How can a small protein grip a site where greasy helical side chains lie beside charged groups and loops? The target, a PAS domain-containing protein from Bacillaceae, poses this problem: a binder must cover nonpolar surface without stranding the polar groups around it.

The target sequence is: MHEISITHLISMLIHDFENVHGKIRFEVKKISNSFIFTNVNQMMLDTLKLKREDIIGKTYSELPITQDLADKIPAIYDKAWNGQEMLQFISPKTNENVCLVVAIRPILKNGKTDRLIGCCVPIDVKQLGGYYLPHFDQ

The starting design, a 66-residue minibinder, is: MSKERIYELKKKAYIESLEALHRAGVLGDGQKAPLEIELEEEYTEEEYEVLARAAEEAGARLVPRR

Predicted starting complex, target first:
Amino acid sequence: MHEISITHLISMLIHDFENVHGKIRFEVKKISNSFIFTNVNQMMLDTLKLKREDIIGKTYSELPITQDLADKIPAIYDKAWNGQEMLQFISPKTNENVCLVVAIRPILKNGKTDRLIGCCVPIDVKQLGGYYLPHFDQ
Amino acid sequence: MSKERIYELKKKAYIESLEALHRAGVLGDGQKAPLEIELEEEYTEEEYEVLARAAEEAGARLVPRR
């Protein structure tokens, strides 16, 4: 049965995590045709094991992520900027025991996209087993 | 039962449901079978209720361990 979308299931995971542990979130703006990280909360920093200055003001190519992820982010962020809620998995180099499941959606101001917000839930890499979810919201 | 334990049980049921969905789509099963998940670990009755409810929310059915 396929009545439940993968996006909906991930939203339920994020909702439940936030109710118990708090929010893991970041924000991105499009500045001069580049996506720039403009906000990140402390729980996100703790999860990534990074400092705020390692993220704020950076593009995704300047973050300590794999090249494979960096290559995929532009298309994902472009689709999210145009109104599509997107999902991605992040395997941060700085915390190899965690995989972040991220729901990325636009925030509108005056009917136009003002920024992207990423809402995350951490999953122990061992809980995923051999399961790989690269196909979410292609 | 603590909020943290409830979250961990719900997370397990959701992840297992995601794996079942992915397997059904990837394995090329032309017939759309209901999502069923089977858990290897033993759980208390209270824990099993949480798992079963979370699986149902995710569109799956928890198969009892024999």
């Amino acid at each position: 049965m396929h009545e439940i979308s993968i996006t909906h299931l991930i939203s339920m995971l994020i909702h439940d995590f936030e109710n118990v542990h708090g929010k893991i979130r970041f924000e991105v703006k499009k500045i001069s045709n580049s996506f720039i990280f403009t906000n990140v909360n402390q729980m996100m920093l703790d999860t990534l094991k990074l400092k705020r200055e390692d993220i704020i003001g950076k593009t995704y190519s300047e973050l300590p992520i794999t090249q494979d992820l960096a290559d995929k982010i532009p298309a994902i962020y472009d689709k999210a900027w145009n109104g599509q809620e997107m999902l991605q998995f992040i395997s941060p180099k700085t915390n190899e025991n965690v995989c972040l499941v991220v729901a990325i959606r636009p925030i509108l101001k005056n009917g136009k996209t003002d920024r992207l917000i990423g809402c995350c839930v951490p999953i122990d890499v061992k809980q995923l087993g051999g399961y790989y979810l690269p196909h979410f919201d292609q | 039962m603590s909020k943290e334990r409830i979250y961990e049980l719900k997370k397990k049921a959701y992840i297992e449901s995601l794996e079942a969905l992915h397997r059904a789509g990837v394995l090329g099963d032309g017939q759309k079978a209901p999502l069923e998940i089977e858990l290897e670990e033993e759980y208390t009755e209270e824990e099993y209720e949480v798992l079963a409810r979370a699986a149902e929310e995710a569109g799956a059915r928890l198969v009892p361990r024999r």

All structures and binding changes here are computational predictions, not experimental observations. Each mutant is compared with the parent sequence, meaning the best design up to that point.

## Mutant 1

What happens when the binder's first helix takes two swaps, Lys10 to Ile and His22 to Phe?

Predicted affinity falls, and the starting design remains the parent sequence. Both swaps replace polar side chains with nonpolar ones, but neither design has a reliable placement on the target, so no contact can be blamed.

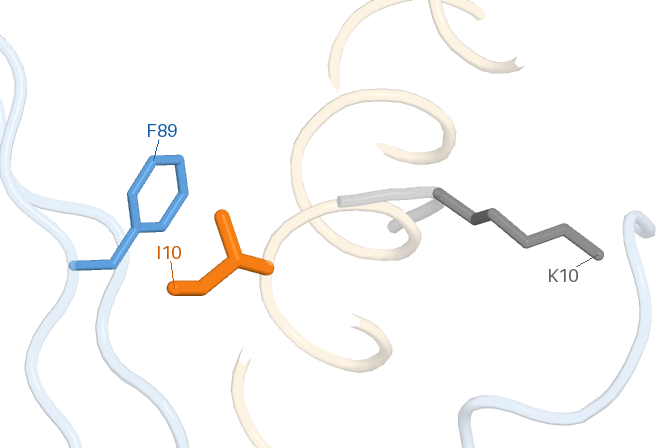
Lys10 to Ile near target Phe89, with the old binder overlaid on the new pose, the old side chain gray, the new one orange and target residues blue. In every panel, a dashed line is a polar contact in that particular model; some don't hold up in repeat predictions, and the text doesn't count them.

## Mutant 2

Does Leu18 to Ile, in the same binder helix, make a difference?

Predicted binding is about the same, and the swap is not kept. It moves a branch while preserving size and greasiness, and the binding pose stays uncertain.

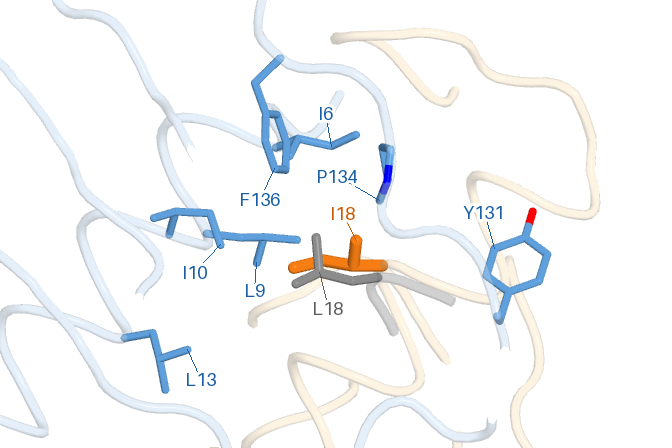
Leu18 to Ile among target residues including Ile6, Leu9 and Leu13.

## Mutant 3

What comes of Pro34 to Trp and Leu35 to Tyr in the binder's loop?

The mutant is predicted to bind worse and is dropped. Two large rings and the loss of proline's stiffness could disturb the loop, though without a dependable pose that is conjecture.

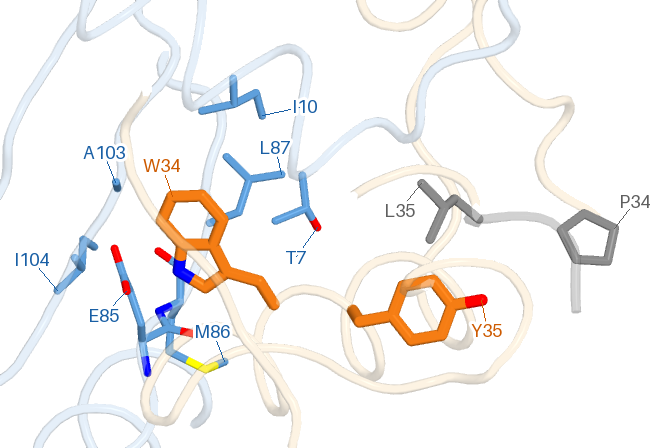
Pro34 to Trp and Leu35 to Tyr near target Thr7, Ile10 and Leu87, with the old binder overlaid on the new pose.

## Mutant 4

How does the binder fare with Glu19 to Arg in its first helix and Pro34 to Gln in its loop?

The result is a predicted loss, so the parent sequence stands. One swap reverses a charge and the other frees the backbone, but the complex is too uncertain to say which matters.

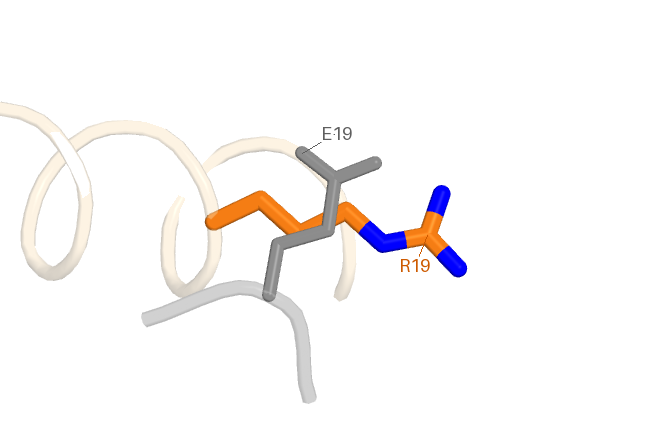
Glu19 to Arg, with the old binder overlaid on the new pose and no target residue near enough to draw.

## Mutant 5

And if Glu19 to Arg is paired with Leu27 to Lys in the binder's loop?

Predicted affinity rises, and the binder now has a well-defined pose. Its Arg19 lies against target Leu128 and hydrogen-bonds to that residue's backbone, a job suited to a long side chain tipped with hydrogen-bond donors. Binder Lys27 only grazes target Ile6 and His135. Since Arg19 also appears in the previous mutant, it cannot take sole credit. Both swaps enter the parent sequence.

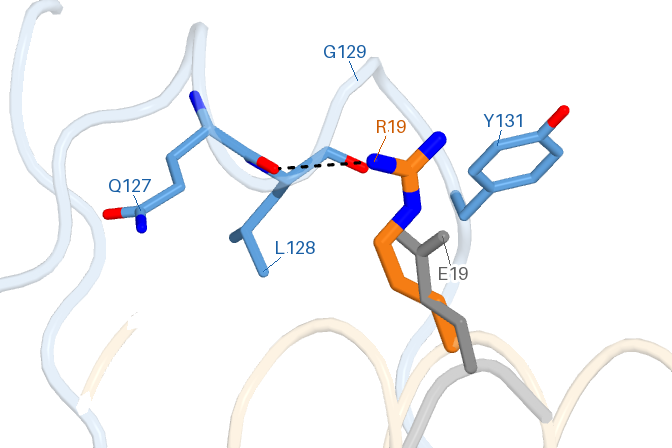
Glu19 to Arg beside target Gln127, Leu128, Gly129 and Tyr131.

## Mutant 6

What do Tyr7 to Thr and His22 to Leu do in the binder's first helix?

They bring a large predicted loss and are discarded. In the parent sequence, Tyr7 rests against target Asp16, Phe17, Val20 and His21, while binder His22 meets target Tyr131 and Tyr132. The mutant has no settled pose, perhaps because it gives up a ring near each end of the helix.

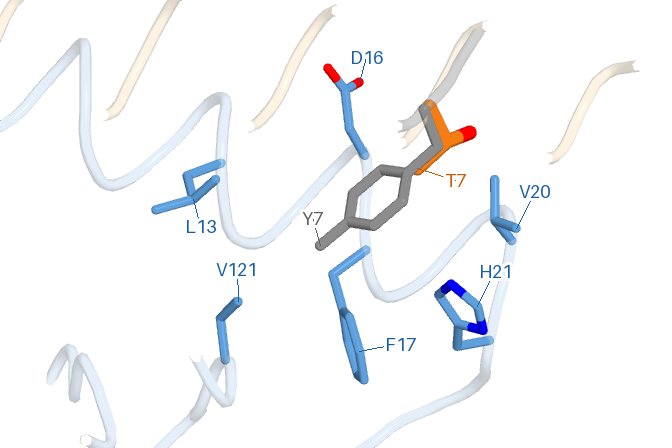
Tyr7 to Thr overlaid on the earlier pose, near target Asp16, Phe17, Val20 and His21.

## Mutant 7

What is the effect of binder Arg19 to Val alone?

The modelled interaction gets weaker, so arginine stays. Valine is short and its side chain cannot hydrogen-bond to the backbone of target Leu128, which may explain why the pose also becomes uncertain.

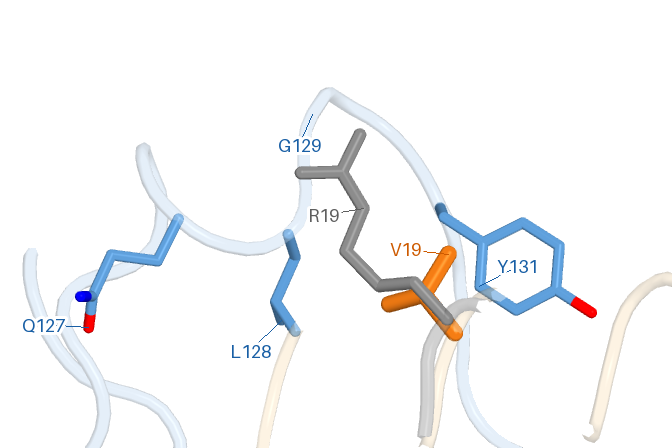
Arg19 to Val beside target Gln127, Leu128, Gly129 and Tyr131.

## Mutant 8

How does the binder respond to Gly30 to Glu in its loop and Ala58 to Ile in its second helix?

Predicted affinity falls sharply, and neither swap is kept. In the parent sequence, Gly30 forms a backbone hydrogen bond with target Ile4, and binder Ala58 sits against target Leu9. The mutant cannot be placed reliably. Glutamate may resist a bend that glycine allows, or isoleucine may crowd a tight space.

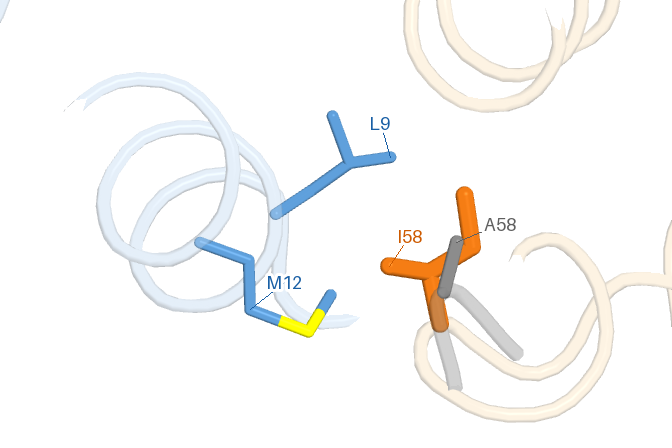
Ala58 to Ile overlaid on the earlier pose, near target Leu9 and Met12.

## Mutant 9

What about Lys27 to Leu with Gln31 to Arg, both in the binder's loop?

This pair is predicted to bind worse and is set aside. Before the swaps, Lys27 has only glancing contacts and Gln31 pairs its backbone with target Ile4. Afterwards the pose is unclear, and either swap could be responsible.

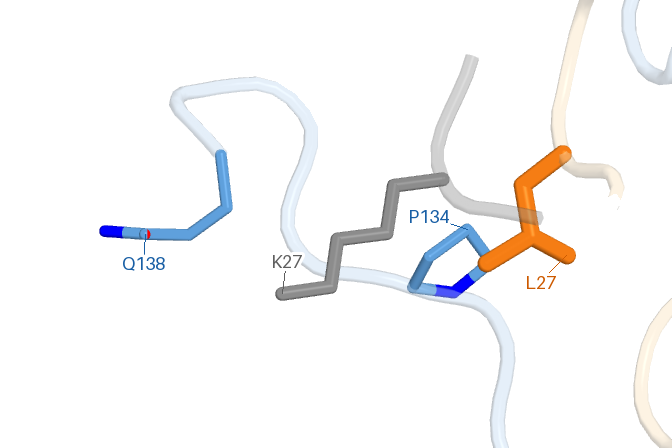
Lys27 to Leu with target Pro134 and Gln138.

## Mutant 10

How do the same binder positions take Lys27 to Ser and Gln31 to Ala?

Predicted affinity holds about level, and the parent sequence is retained. Ser27 makes no lasting contact, and Ala31 brushes target Glu3 in place of the backbone bond to Ile4. Binder Tyr14 loses its hydrogen bond to target Asp16, but binder Tyr7 and Leu18 gain packing against target Leu13 and Ile6, respectively. These changes may offset each other.

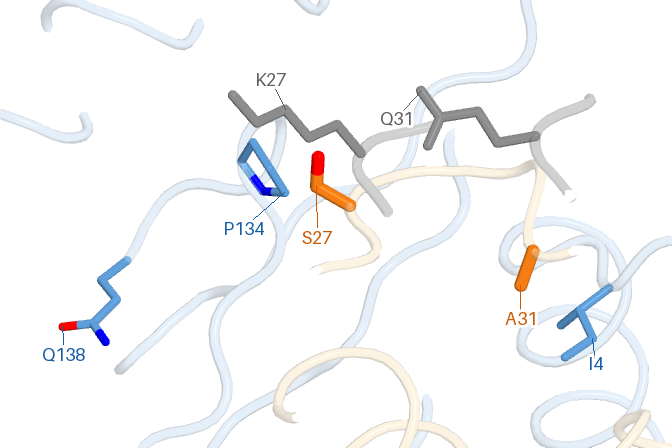
Lys27 to Ser and Gln31 to Ala with target Ile4, Pro134 and Gln138.

## Mutant 11

What follows from Asp29 to Pro in the binder's loop and Glu57 to Leu in its second helix?

The modelled interaction hardly changes, and neither swap is adopted. Asp29 hydrogen-bonds to target Ile6 and Thr7, whereas Pro29 only skims target Glu3 and Ser5. Binder position 57 stays at the fringe, near target Met12. Binder Gly30 also loses its bond to target Ile4, though a new one from binder Lys11 to target Gln127 may compensate.

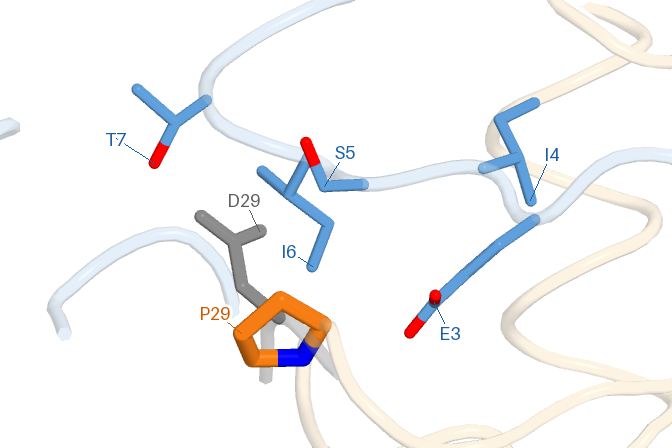
Asp29 to Pro alongside target Glu3 through Thr7.

## Mutant 12

What does binder His22 to Leu do by itself?

It gives a predicted loss, so histidine remains. The histidine ring touches target Tyr131 and Tyr132, while leucine reaches only Tyr131. Binder Arg19 also loses its hydrogen bond, and binder Leu35 and Ala58 lose their packing on target Ile4 and Leu9. The drop is smaller than in mutant 6, suggesting that Tyr7 to Thr carries its own cost there.

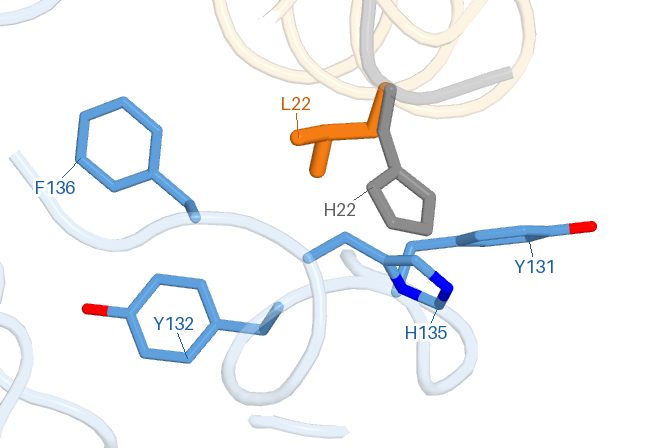
His22 to Leu near target Tyr131, Tyr132, His135 and Phe136.

## Mutant 13

Where do Lys27 to Ser and Asp29 to Ala, both in the loop, leave the binder?

Predicted binding is much the same, and the parent sequence carries on. The pose shifts, and neither new residue keeps a steady hold on the target. Binder Tyr14 and Gly30 lose hydrogen bonds and Pro34 leaves target Met1, while binder Leu18 gains contact with target Ile6. The contacts do not readily explain why so much loss costs so little.

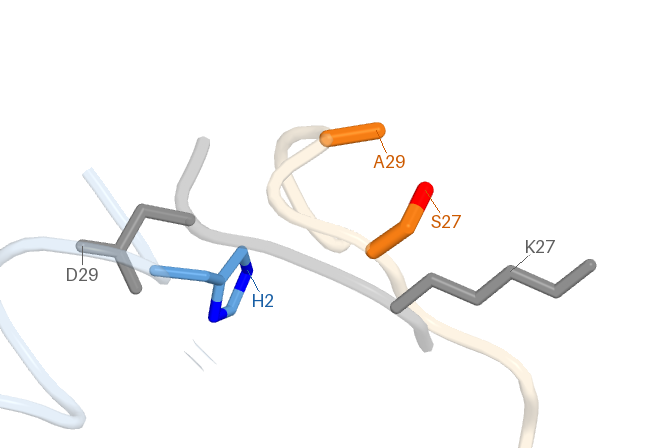
Asp29 to Ala and Lys27 to Ser near target His2, with the old binder overlaid on the new pose.

## Mutant 14

And if Asp29 to Ala comes with Gly28 to His, next door in the binder's loop?

The mutant is predicted to bind far better and becomes the parent sequence. Where Gly28 merely brushes target Ile6, His28 lies against target Asp137. Binder Ala29 hydrogen-bonds through its backbone to target Ile6, Thr7 and Asp137 and nestles against Phe136, bridging the two ends of the target chain.

Binder Glu8 and Lys11 gain hydrogen bonds to target Gln127, although some helix packing is rearranged and binder Lys10 loses its salt bridge with target Asp16. Removing the aspartate may let the loop approach the target's acidic Asp137. Yet Ala29 brings no predicted gain in mutant 13, so the credit goes to the pair.

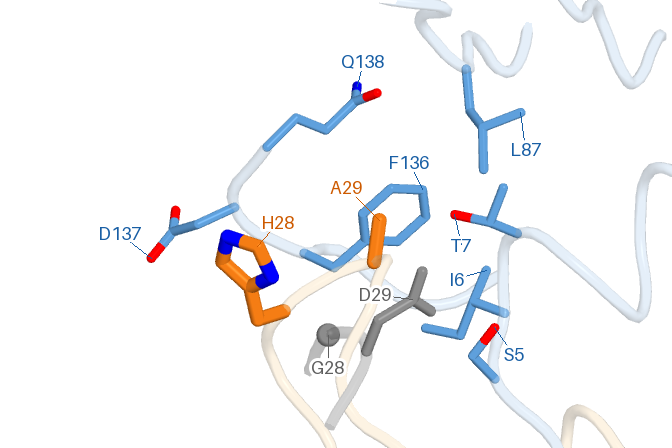
Asp29 to Ala and Gly28 to His among target residues including Ile6, Thr7, Phe136 and Asp137.

## Mutant 15

What does Leu35 to Val do in the binder's loop?

Predicted affinity rises steeply, and valine is carried forward. It touches target Ile4 more lightly than leucine does. Meanwhile binder Tyr7 gains packing on target Leu13, and binder His22 loses contact with target Tyr131. A shorter side chain may let the binder settle differently, but the contacts do not account for a gain this large.

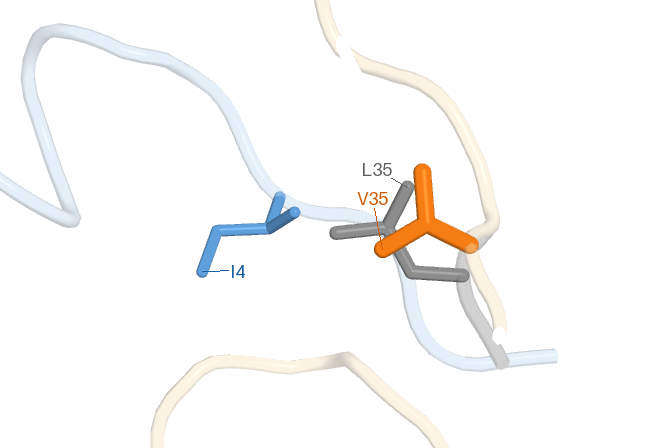
Leu35 to Val beside target Ile4.

## Mutant 16

Does Ala13 to Leu in the binder's first helix change anything?

The modelled interaction gets stronger, and the swap joins the parent sequence. Neither side chain makes steady contact with the target, but binder Lys10 regains its salt bridge with target Asp16. The effect is probably indirect, perhaps through packing within the binder.

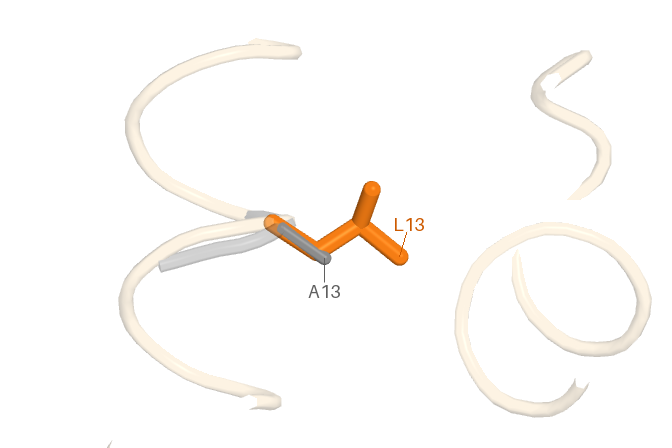
Binder Ala13 to Leu, with no target residue near enough to draw.

## Mutant 17

How do Glu8 to Arg and Lys11 to Arg play out in that binder helix?

There is little predicted change, and neither is kept. Both positions lose their hydrogen bonds to target Gln127, but Arg11 keeps contact with target Leu13 and adds Ile123. Binder Glu4 gains a hydrogen bond to target His21, while binder Lys10 loses its salt bridge and Leu21 parts from target Ile4. The trades appear to balance.

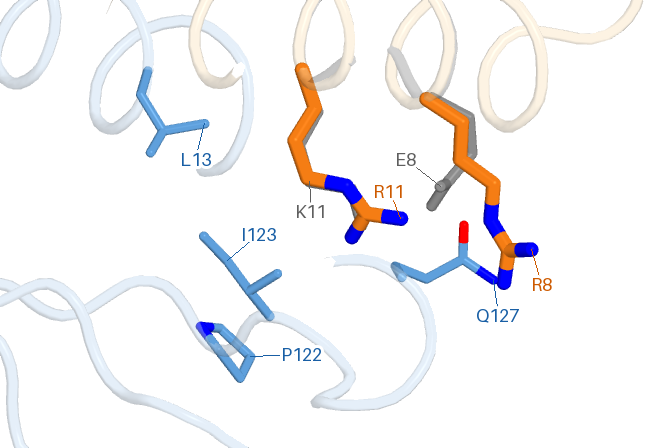
Lys11 to Arg and Glu8 to Arg near target Leu13, Pro122, Ile123 and Gln127.

## Mutant 18

What results from Glu8 to Asn in the binder's first helix and Lys32 to Met in its loop?

Predicted affinity stays about where it is, and the parent sequence is unchanged. Asn8 lacks the hydrogen bond to target Gln127. Met32 lies along target Glu3 and Ile4 as lysine does and adds Ser5, suggesting that chain length matters more than charge here. Binder Arg19 and Leu21 lose packing on target Tyr131 and Ile4.

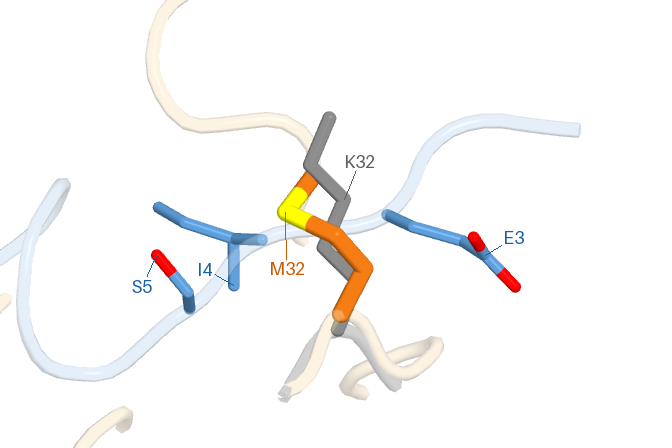
Lys32 to Met alongside target Glu3, Ile4 and Ser5.

## The best design

The best design overall is mutant 16: MSKERIYELKKKLYIESLRALHRAGVKHAGQKAPVEIELEEEYTEEEYEVLARAAEEAGARLVPRR

It carries Ala13 to Leu, Glu19 to Arg, Leu27 to Lys, Gly28 to His, Asp29 to Ala and Leu35 to Val. It has a confidently modelled interface and is predicted to bind far better than the start.

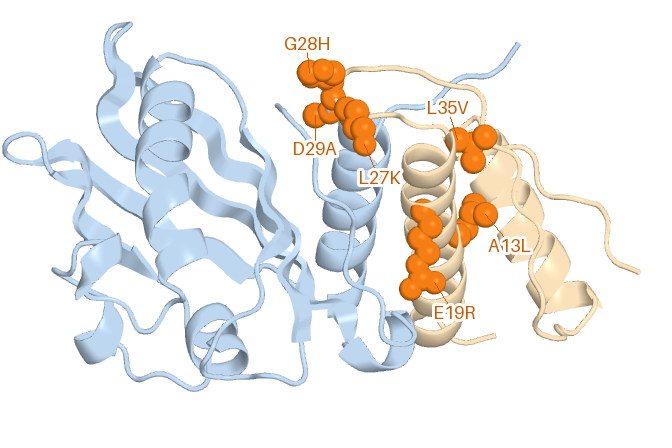
The whole final complex, with the target pale blue, the binder pale orange and side chains that differ from the start as orange spheres.

## What does this target want from a binder?

The predictions favor a helix that covers the target's nonpolar surface and pairs with its polar rim. Binder Tyr7, Tyr14, Ile15, Leu18 and Leu21 supply rings and greasy side chains for target Ile6, Leu9, Leu13, Phe17 and Leu128. At the edges, binder Lys10 offers a positive charge to target Asp16, and binder Arg19 reaches the backbone of target Leu128.

In the binder's loop, the predictions favor His28 paired with a small Ala29, and a compact Val35. Backbone hydrogen bonds from Lys27, Ala29 and Ala33 fasten this loop to both ends of the target chain. Away from the interface, leucine is preferred to alanine at binder position 13, while positions 8 and 32 tolerate the swaps tried.

The predictions argue against valine for binder Arg19 and leucine for His22. On less certain evidence from paired swaps, they also disfavor shrinking Tyr7, enlarging Gly30 and Ala58 together, and placing bulky rings at positions 34 and 35.